Client: The target is uridine kinase from Flavobacteriales: MEIKTKIIGISGASASGKTSASKKVINSLNQENTLLISQDCYYKNYNHLSFEQRNHQNFDHPDSLDLRLLETHIKSLQTGIAVDQPIYDFSSHLRQNKTNKIFPKKIIIIEGTLIFSQNFLRQLFDMTIYVDLNQKECLERRIIRDFHERGRSKESILDQYQKTVKPMFEKFVLPGKLYADLIIPGIDNDKEITKIIEYLQEI

The starting antibody Fv, numbered sequentially along each chain, is: VH: QVQLQQSGTELMRPGASVKISCKAFGYEDDNYRMNWMKQRPGQGLDWIGYINPFSGNTTNNRKFKGKATLTVDRSSSTAYMELSSLTSEDSAVYYCARPEDSDRYFAYWGQGTLVTVSA VL: DIVLTQSPTYLAVSLGQRATISCRASESYFGVVIIPLHWYQQKPGQPPKLLIYRNSVLQSGIPARFSGSGSRTDFTLTINPVETDDVATYYCQQKSVLSWTFGSGTKLEIK

Here is the predicted structure of the unmutated complex.
Amino acid sequence: MEIKTKIIGISGASASGKTSASKKVINSLNQENTLLISQDCYYKNYNHLSFEQRNHQNFDHPDSLDLRLLETHIKSLQTGIAVDQPIYDFSSHLRQNKTNKIFPKKIIIIEGTLIFSQNFLRQLFDMTIYVDLNQKECLERRIIRDFHERGRSKESILDQYQKTVKPMFEKFVLPGKLYADLIIPGIDNDKEITKIIEYLQEI
Amino acid sequence: QVQLQQSGTELMRPGASVKISCKAFGYEDDNYRMNWMKQRPGQGLDWIGYINPFSGNTTNNRKFKGKATLTVDRSSSTAYMELSSLTSEDSAVYYCARPEDSDRYFAYWGQGTLVTVSA
Amino acid sequence: DIVLTQSPTYLAVSLGQRATISCRASESYFGVVIIPLHWYQQKPGQPPKLLIYRNSVLQSGIPARFSGSGSRTDFTLTINPVETDDVATYYCQQKSVLSWTFGSGTKLEIK
């Protein structure tokens, strides 16, 4: 039997609600037929650098990500070949030695801020969704998330936002709206999510 | 430069099947989806469907489900469209086309293949 | 699916004058969605040729007398000034979710 895989891209700014939207969609689908791949697993492994050097990398630039490995993994999955997905430790900024073996599925959702920034990834998507939330709300949600989940001070979060997150968003993330088949809000989006789920169930 | 070359004119009878080809030259990456369009004489364009030439995965316009079957030969960089159970309504020029960027618009078109169905 | 309605169906313009072609997009299954629109030129016996993509971006090799404008549901292709080489049929196009739609076409002639 040939697997008819559909690749769905879900993008948006950091803390825009893209990950929440992605989870809502996949949790409402048959788990045996669906797979979620986060861009965040594909940060480059700078194991030759000190922690201080790794901590100062611009993680909001496409060069911080092994997007070619992500491309390779998507291609393998859509041809029926399982892959070893990296496991990334955000506290140490390193890939773990172990990996997560993931298997081909009928529906594969790729989520991340930068997945629409590169043509070689965009050409892989059958459907593209951009999760839109104004930047003031994104920053507020980023402060809460990064403080509590990633162990970062508010001052560090704000400094990084001004120096890298905002400029990189404007340069690489925001243009992703031009490639979106759908633009949905990052909050109060149950109507839009329901329509997406219904559409994907009919594939 | 990307170029798409289609097979030649087909003169067919009702009830027959026809398979037309689209060979790609000068390409960078074989993941670009090959799209097919139908154009009846003096009329507009209808999107038939696409095939991912790397994976063989297809998506068809519901309007053409059961009429058009899309396949690919990866070794020759050739996409195929087979039209089954031909009627006079299938008489048209058929185009293959490939996007340049993100599968949203078509920068590269084949020259077209005329299929004529007559008794 | 989106329906793209072009007007006029036929347009006759004197050489050197301005031609204006309209394209209107209907609502999709997902409601009113902001979708970029693209324009093509087709001469008899030839495949369509991309003129403008993403509403207003001129394709490489296309003369600057072609321009596009509009947003949401109402889009315009402008040819100014019209030349004899512009006699052709013009199509608009959008991609929605897993579907491509072309407009009905506008045939441009010289008076």

Consultant: All structures and binding outcomes here are computed predictions, untested by experiment.

Client: Is heavy-chain T58S with light-chain Y29N tolerated without loss of affinity?

Consultant: Yes, predicted affinity is about unchanged. Heavy-chain 58 loses its backbone hydrogen bond to target K6, while light-chain N29 only grazes K195 and drops the tyrosine's bond to E198. Those losses apparently cost little. The starting design remains the current lead.

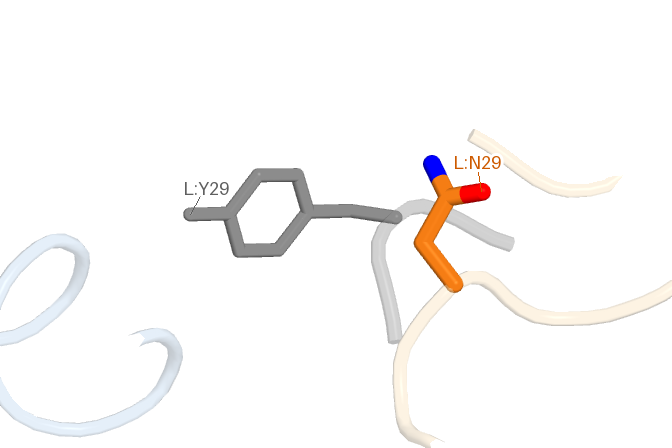
Light-chain Y29N, with the old side chain gray and the new one orange; target residues, blue in these close-ups, are too distant to appear. These views use one predicted model apiece and draw its polar contacts as dashes; the discussion ignores those that don't recur across predictions.

Client: Evaluate light-chain V97L: better binder, worse binder, or equivalent?

Consultant: A better binder, as modelled, and it becomes the current lead. This CDR-L3 residue still rests against target M127, L182 and Y199, but the longer leucine may fill that hydrophobic patch more fully. Nearby, light-chain K95 gains a hydrogen bond to the target's D126 backbone.

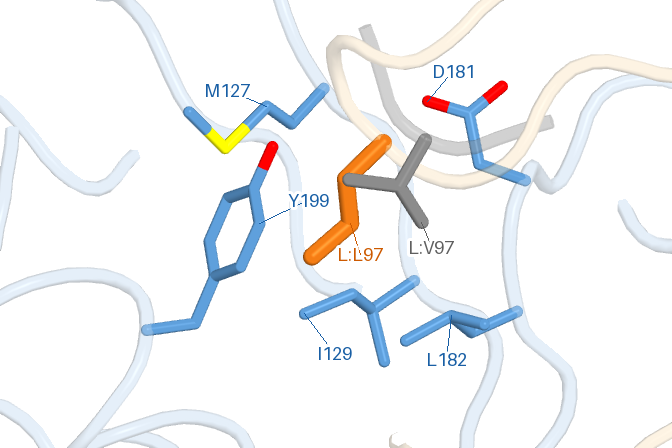
Light-chain V97L beside target M127, L182 and Y199.

Client: Does heavy-chain T59K with light-chain S99N impair binding?

Consultant: Yes, predicted binding is severely impaired. Heavy-chain T59 hydrogen-bonds to target K6; lysine loses that bond and merely brushes Y199. Light-chain 99 loses its faint touch on Y199. Placing a positive charge near K6 could be the trouble, though neither change is isolated.

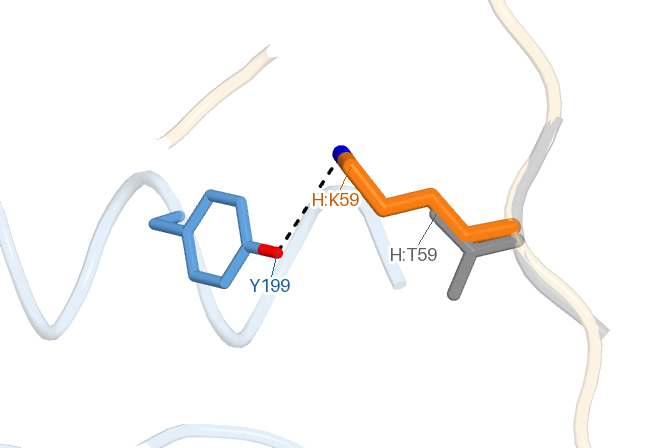
Heavy-chain T59K near target Y199.

Client: How would binding shift with heavy-chain D30S and light-chain R54W?

Consultant: It is predicted to weaken greatly. Heavy-chain 30 loses a marginal contact with target Q123, and light-chain W54 lies against L178 as arginine did. The antibody repositions, breaking CDR-H1 hydrogen bonds to N119 and Q123. The local contacts don't explain so large an effect.

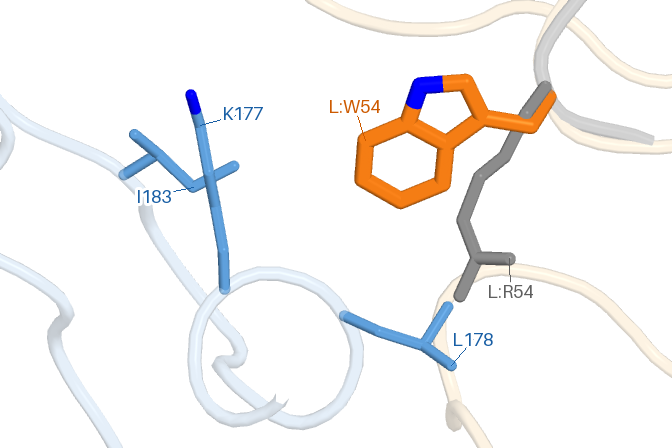
Light-chain R54W near target K177, L178 and I183.

Client: Are heavy-chain N31K and light-chain V33I tolerated?

Consultant: No, predicted affinity falls. Heavy-chain N31 nestles against target Q123 and L124, hydrogen-bonding to Q123 through its backbone, whereas the long lysine hardly reaches Q123. Light-chain 33 trades L182 for I183. Either change could be responsible.

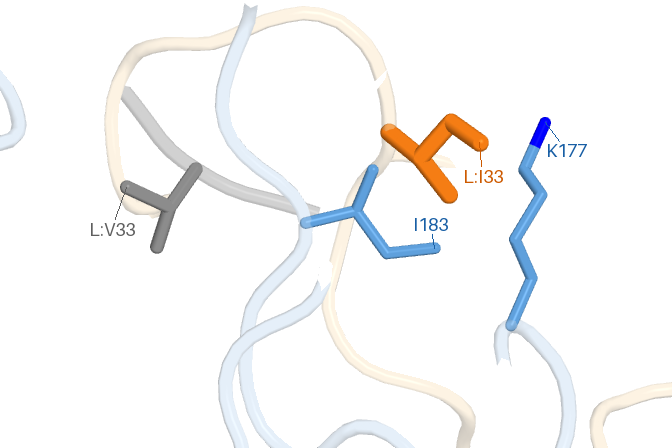
Light-chain V33I near target K177 and I183.

Client: Is heavy-chain F54H better, worse, or equivalent?

Consultant: Far worse, by prediction. In CDR-H2, phenylalanine covers target K75 and T79 on a helix. Histidine keeps K75 and bonds to its backbone, but leaves T79, and heavy-chain N52 loses its hydrogen bond to Q78. This surface seems to prefer a nonpolar ring.

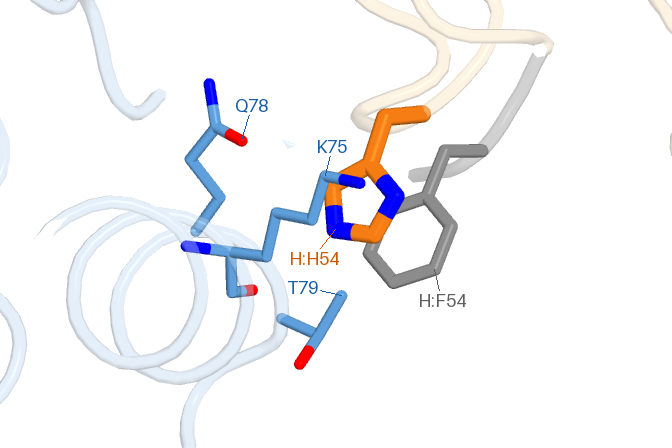
Heavy-chain F54H beside target K75, Q78 and T79.

Client: Do heavy-chain S55T and R104V impair binding?

Consultant: Yes, heavily, in the model. Heavy-chain 55 still touches target Q78. In CDR-H3, R104 forms a salt bridge with target D181 and hydrogen bonds to T128 and the Y179 backbone; valine simply sits against D181. Losing that polar network is the likelier cause, though the changes come together.

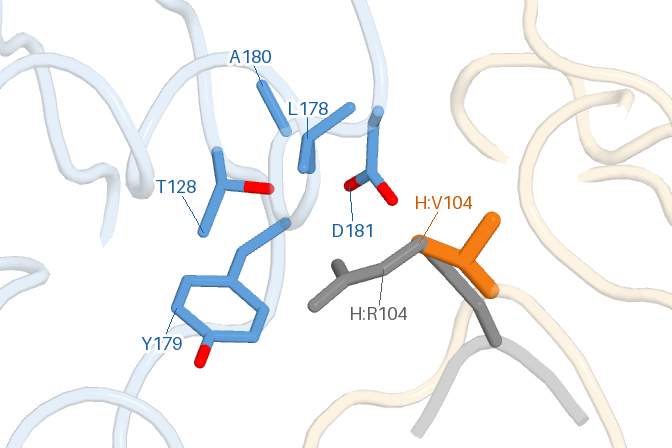
Heavy-chain R104V near target T128, Y179 and D181.

Client: What would light-chain L98M do to binding?

Consultant: It would probably not shift. Methionine keeps target D126, M127 and the backbone hydrogen bond to Y199, exchanging K6 for contact with I203 and Y199. Either hydrophobic side chain seems to serve, and the current lead keeps leucine.

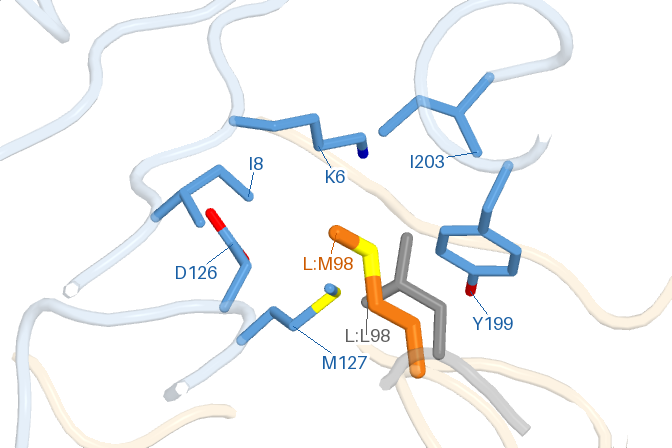
Light-chain L98M among target K6, D126, M127, Y199 and I203.

Client: Is light-chain V33E tolerated?

Consultant: No, affinity is predicted to drop. This CDR-L1 residue moves from target L182 to I183, as isoleucine did, and the antibody settles differently, losing heavy-chain R33's bonds to the Q123 and L124 backbone. A larger, charged side chain may fit poorly against this hydrophobic strand.

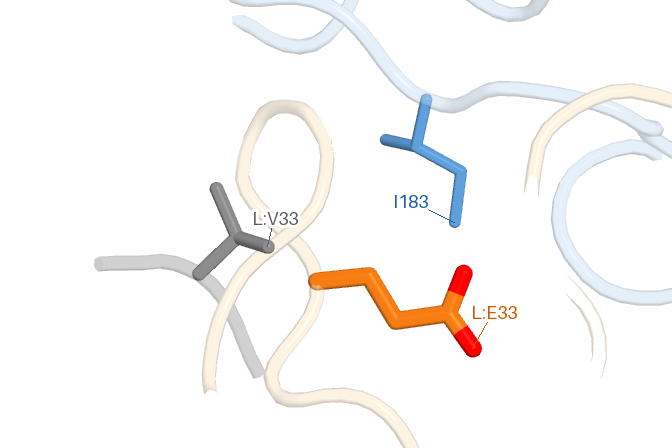
Light-chain V33E beside target I183.

Client: How does light-chain L97I rate: better, worse, or equivalent?

Consultant: Worse, as computed. Isoleucine meets the same target M127, L182 and Y199, but light-chain K95 loses its bond to the D126 backbone and light-chain L98 leaves K6 and M127. Branching close to the backbone, which valine shares, may seat the loop less well.

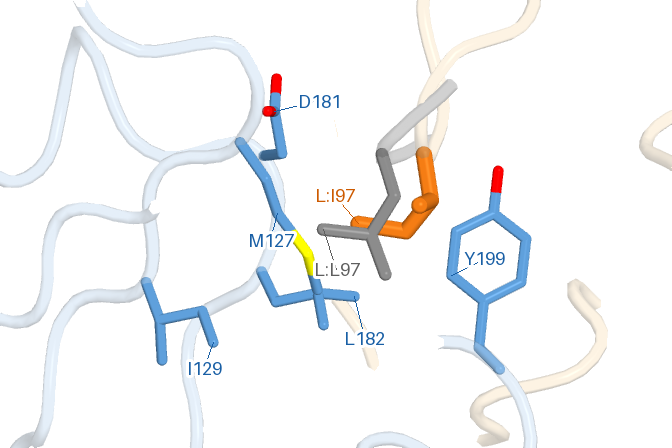
Light-chain L97I beside target M127, L182 and Y199.

Client: Does heavy-chain S102I impair binding?

Consultant: No, predicted binding is left intact. Serine scarcely meets target Y179, while isoleucine lies against R122, F125 and Y179. However, heavy-chain R104 loses its hydrogen bond to T128, perhaps offsetting the extra packing. The current lead keeps serine.

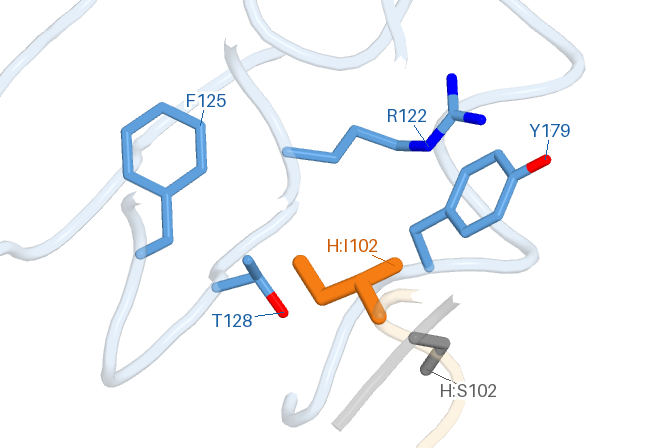
Heavy-chain S102I beside target R122, F125 and Y179.

Client: How would binding respond to heavy-chain F54Y with light-chain R54L?

Consultant: It would likely weaken sharply. Heavy-chain Y54 leaves target K75 and T79 for L124, and light-chain L54 almost loses L178. The antibody reorients, breaking heavy-chain R33's salt bridge to D126. As with histidine, a more polar ring may suit the helix poorly, but the light-chain change could also contribute.

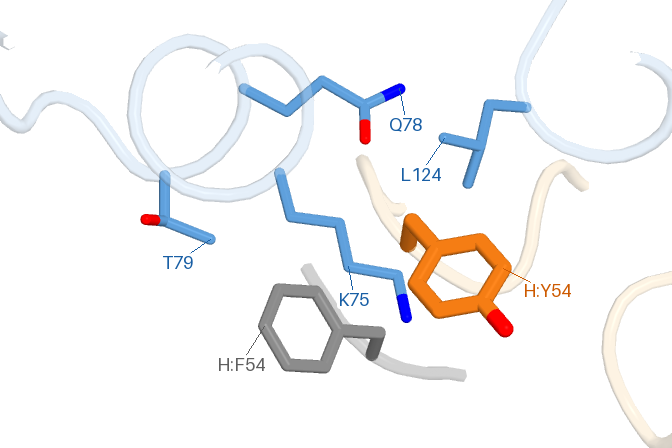
Heavy-chain F54Y near target K75, T79 and L124.

Client: Can the antibody take light-chain Y29F and L97V without losing affinity?

Consultant: No, the predicted loss is large. Light-chain F29 lacks the hydroxyl that bonded to target E198, and it also leaves K195 as the binding geometry changes. V97 keeps the same partners but undoes the earlier favorable change. Since asparagine at 29 was tolerated, the missing E198 bond alone is an unlikely explanation.

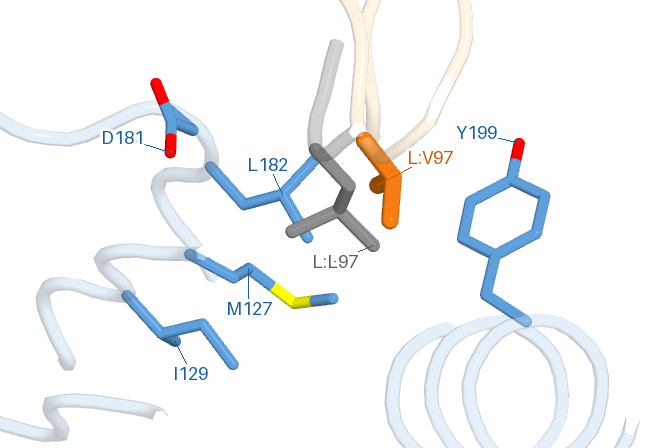
Light-chain L97V beside target M127, L182 and Y199.

Client: Evaluate light-chain Y29R with V32N: better, worse, or equivalent?

Consultant: Better, in the prediction, and both changes enter the current lead. Light-chain 29 gives up target K195 and E198 to lie along Y199 and form a salt bridge with E202. Light-chain 32, previously without a stable partner, gains a backbone hydrogen bond to E192. Polar residues plausibly suit this acidic helix, though the credit cannot be divided.

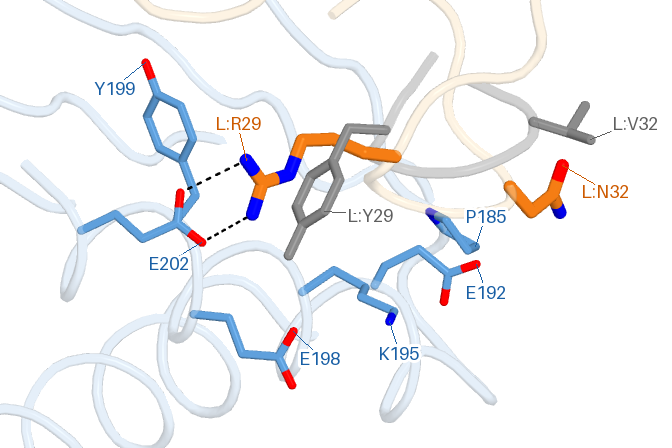
Light-chain Y29R and V32N near target E192, Y199 and E202.

Client: Do heavy-chain G56I and light-chain R29L impair binding?

Consultant: Yes, predicted binding suffers badly. Light-chain L29 loses both target Y199 and the E202 salt bridge, and the antibody shifts. Heavy-chain 56 has no lasting target contact either way, but replacing a flexible glycine could strain CDR-H2, so both changes are suspect.

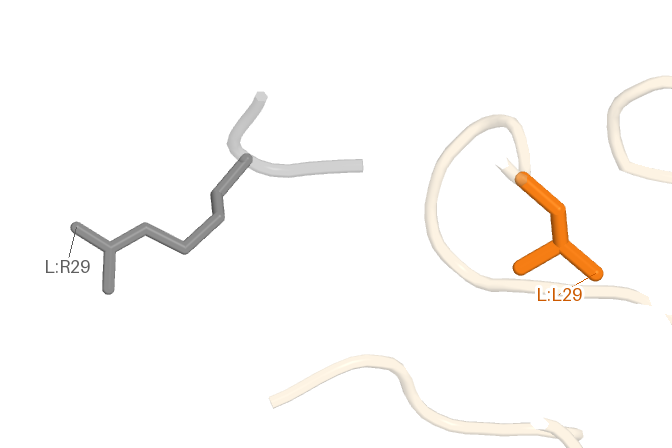
Light-chain R29L, with no target residue near enough to draw.

Client: Which candidate is best overall, and what does this target want?

Consultant: The one carrying light-chain Y29R, V32N and V97L, predicted to bind far better than the start, with a confidently modelled interface: VH: QVQLQQSGTELMRPGASVKISCKAFGYEDDNYRMNWMKQRPGQGLDWIGYINPFSGNTTNNRKFKGKATLTVDRSSSTAYMELSSLTSEDSAVYYCARPEDSDRYFAYWGQGTLVTVSA VL: DIVLTQSPTYLAVSLGQRATISCRASESRFGNVIIPLHWYQQKPGQPPKLLIYRNSVLQSGIPARFSGSGSRTDFTLTINPVETDDVATYYCQQKSLLSWTFGSGTKLEIK

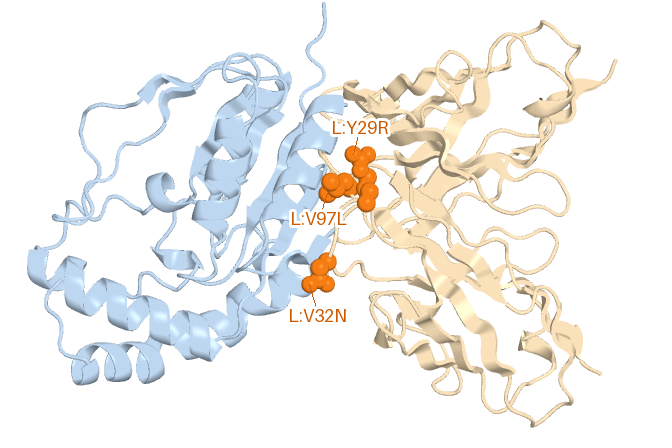
The final complex, with the target pale blue, the antibody pale orange and the changed side chains as orange spheres.

Consultant: The predictions favor hydrophobic side chains over target M127, L182 and Y199: leucine at light-chain 97, leucine or methionine at 98, and F30 alongside. They also favor phenylalanine at heavy-chain 54 against target K75 and T79.

Around these, the favored design meets acidic target residues with positive charges: heavy-chain R33 at D126, light-chain K95 and heavy-chain R104 at D181, and light-chain R29 at E202. Small polar residues supply hydrogen bonds, with heavy-chain N31 and N52 reaching Q78, heavy-chain T59 reaching K6, and light-chain N32's backbone reaching E192.

The predictions disfavor valine or isoleucine at light-chain 97, glutamate at light-chain 33 and histidine at heavy-chain 54. Less certainly, because the changes were paired, they argue against nonpolar residues at light-chain 29, lysine at heavy-chain 31 or 59, and replacing heavy-chain R104 or light-chain R54.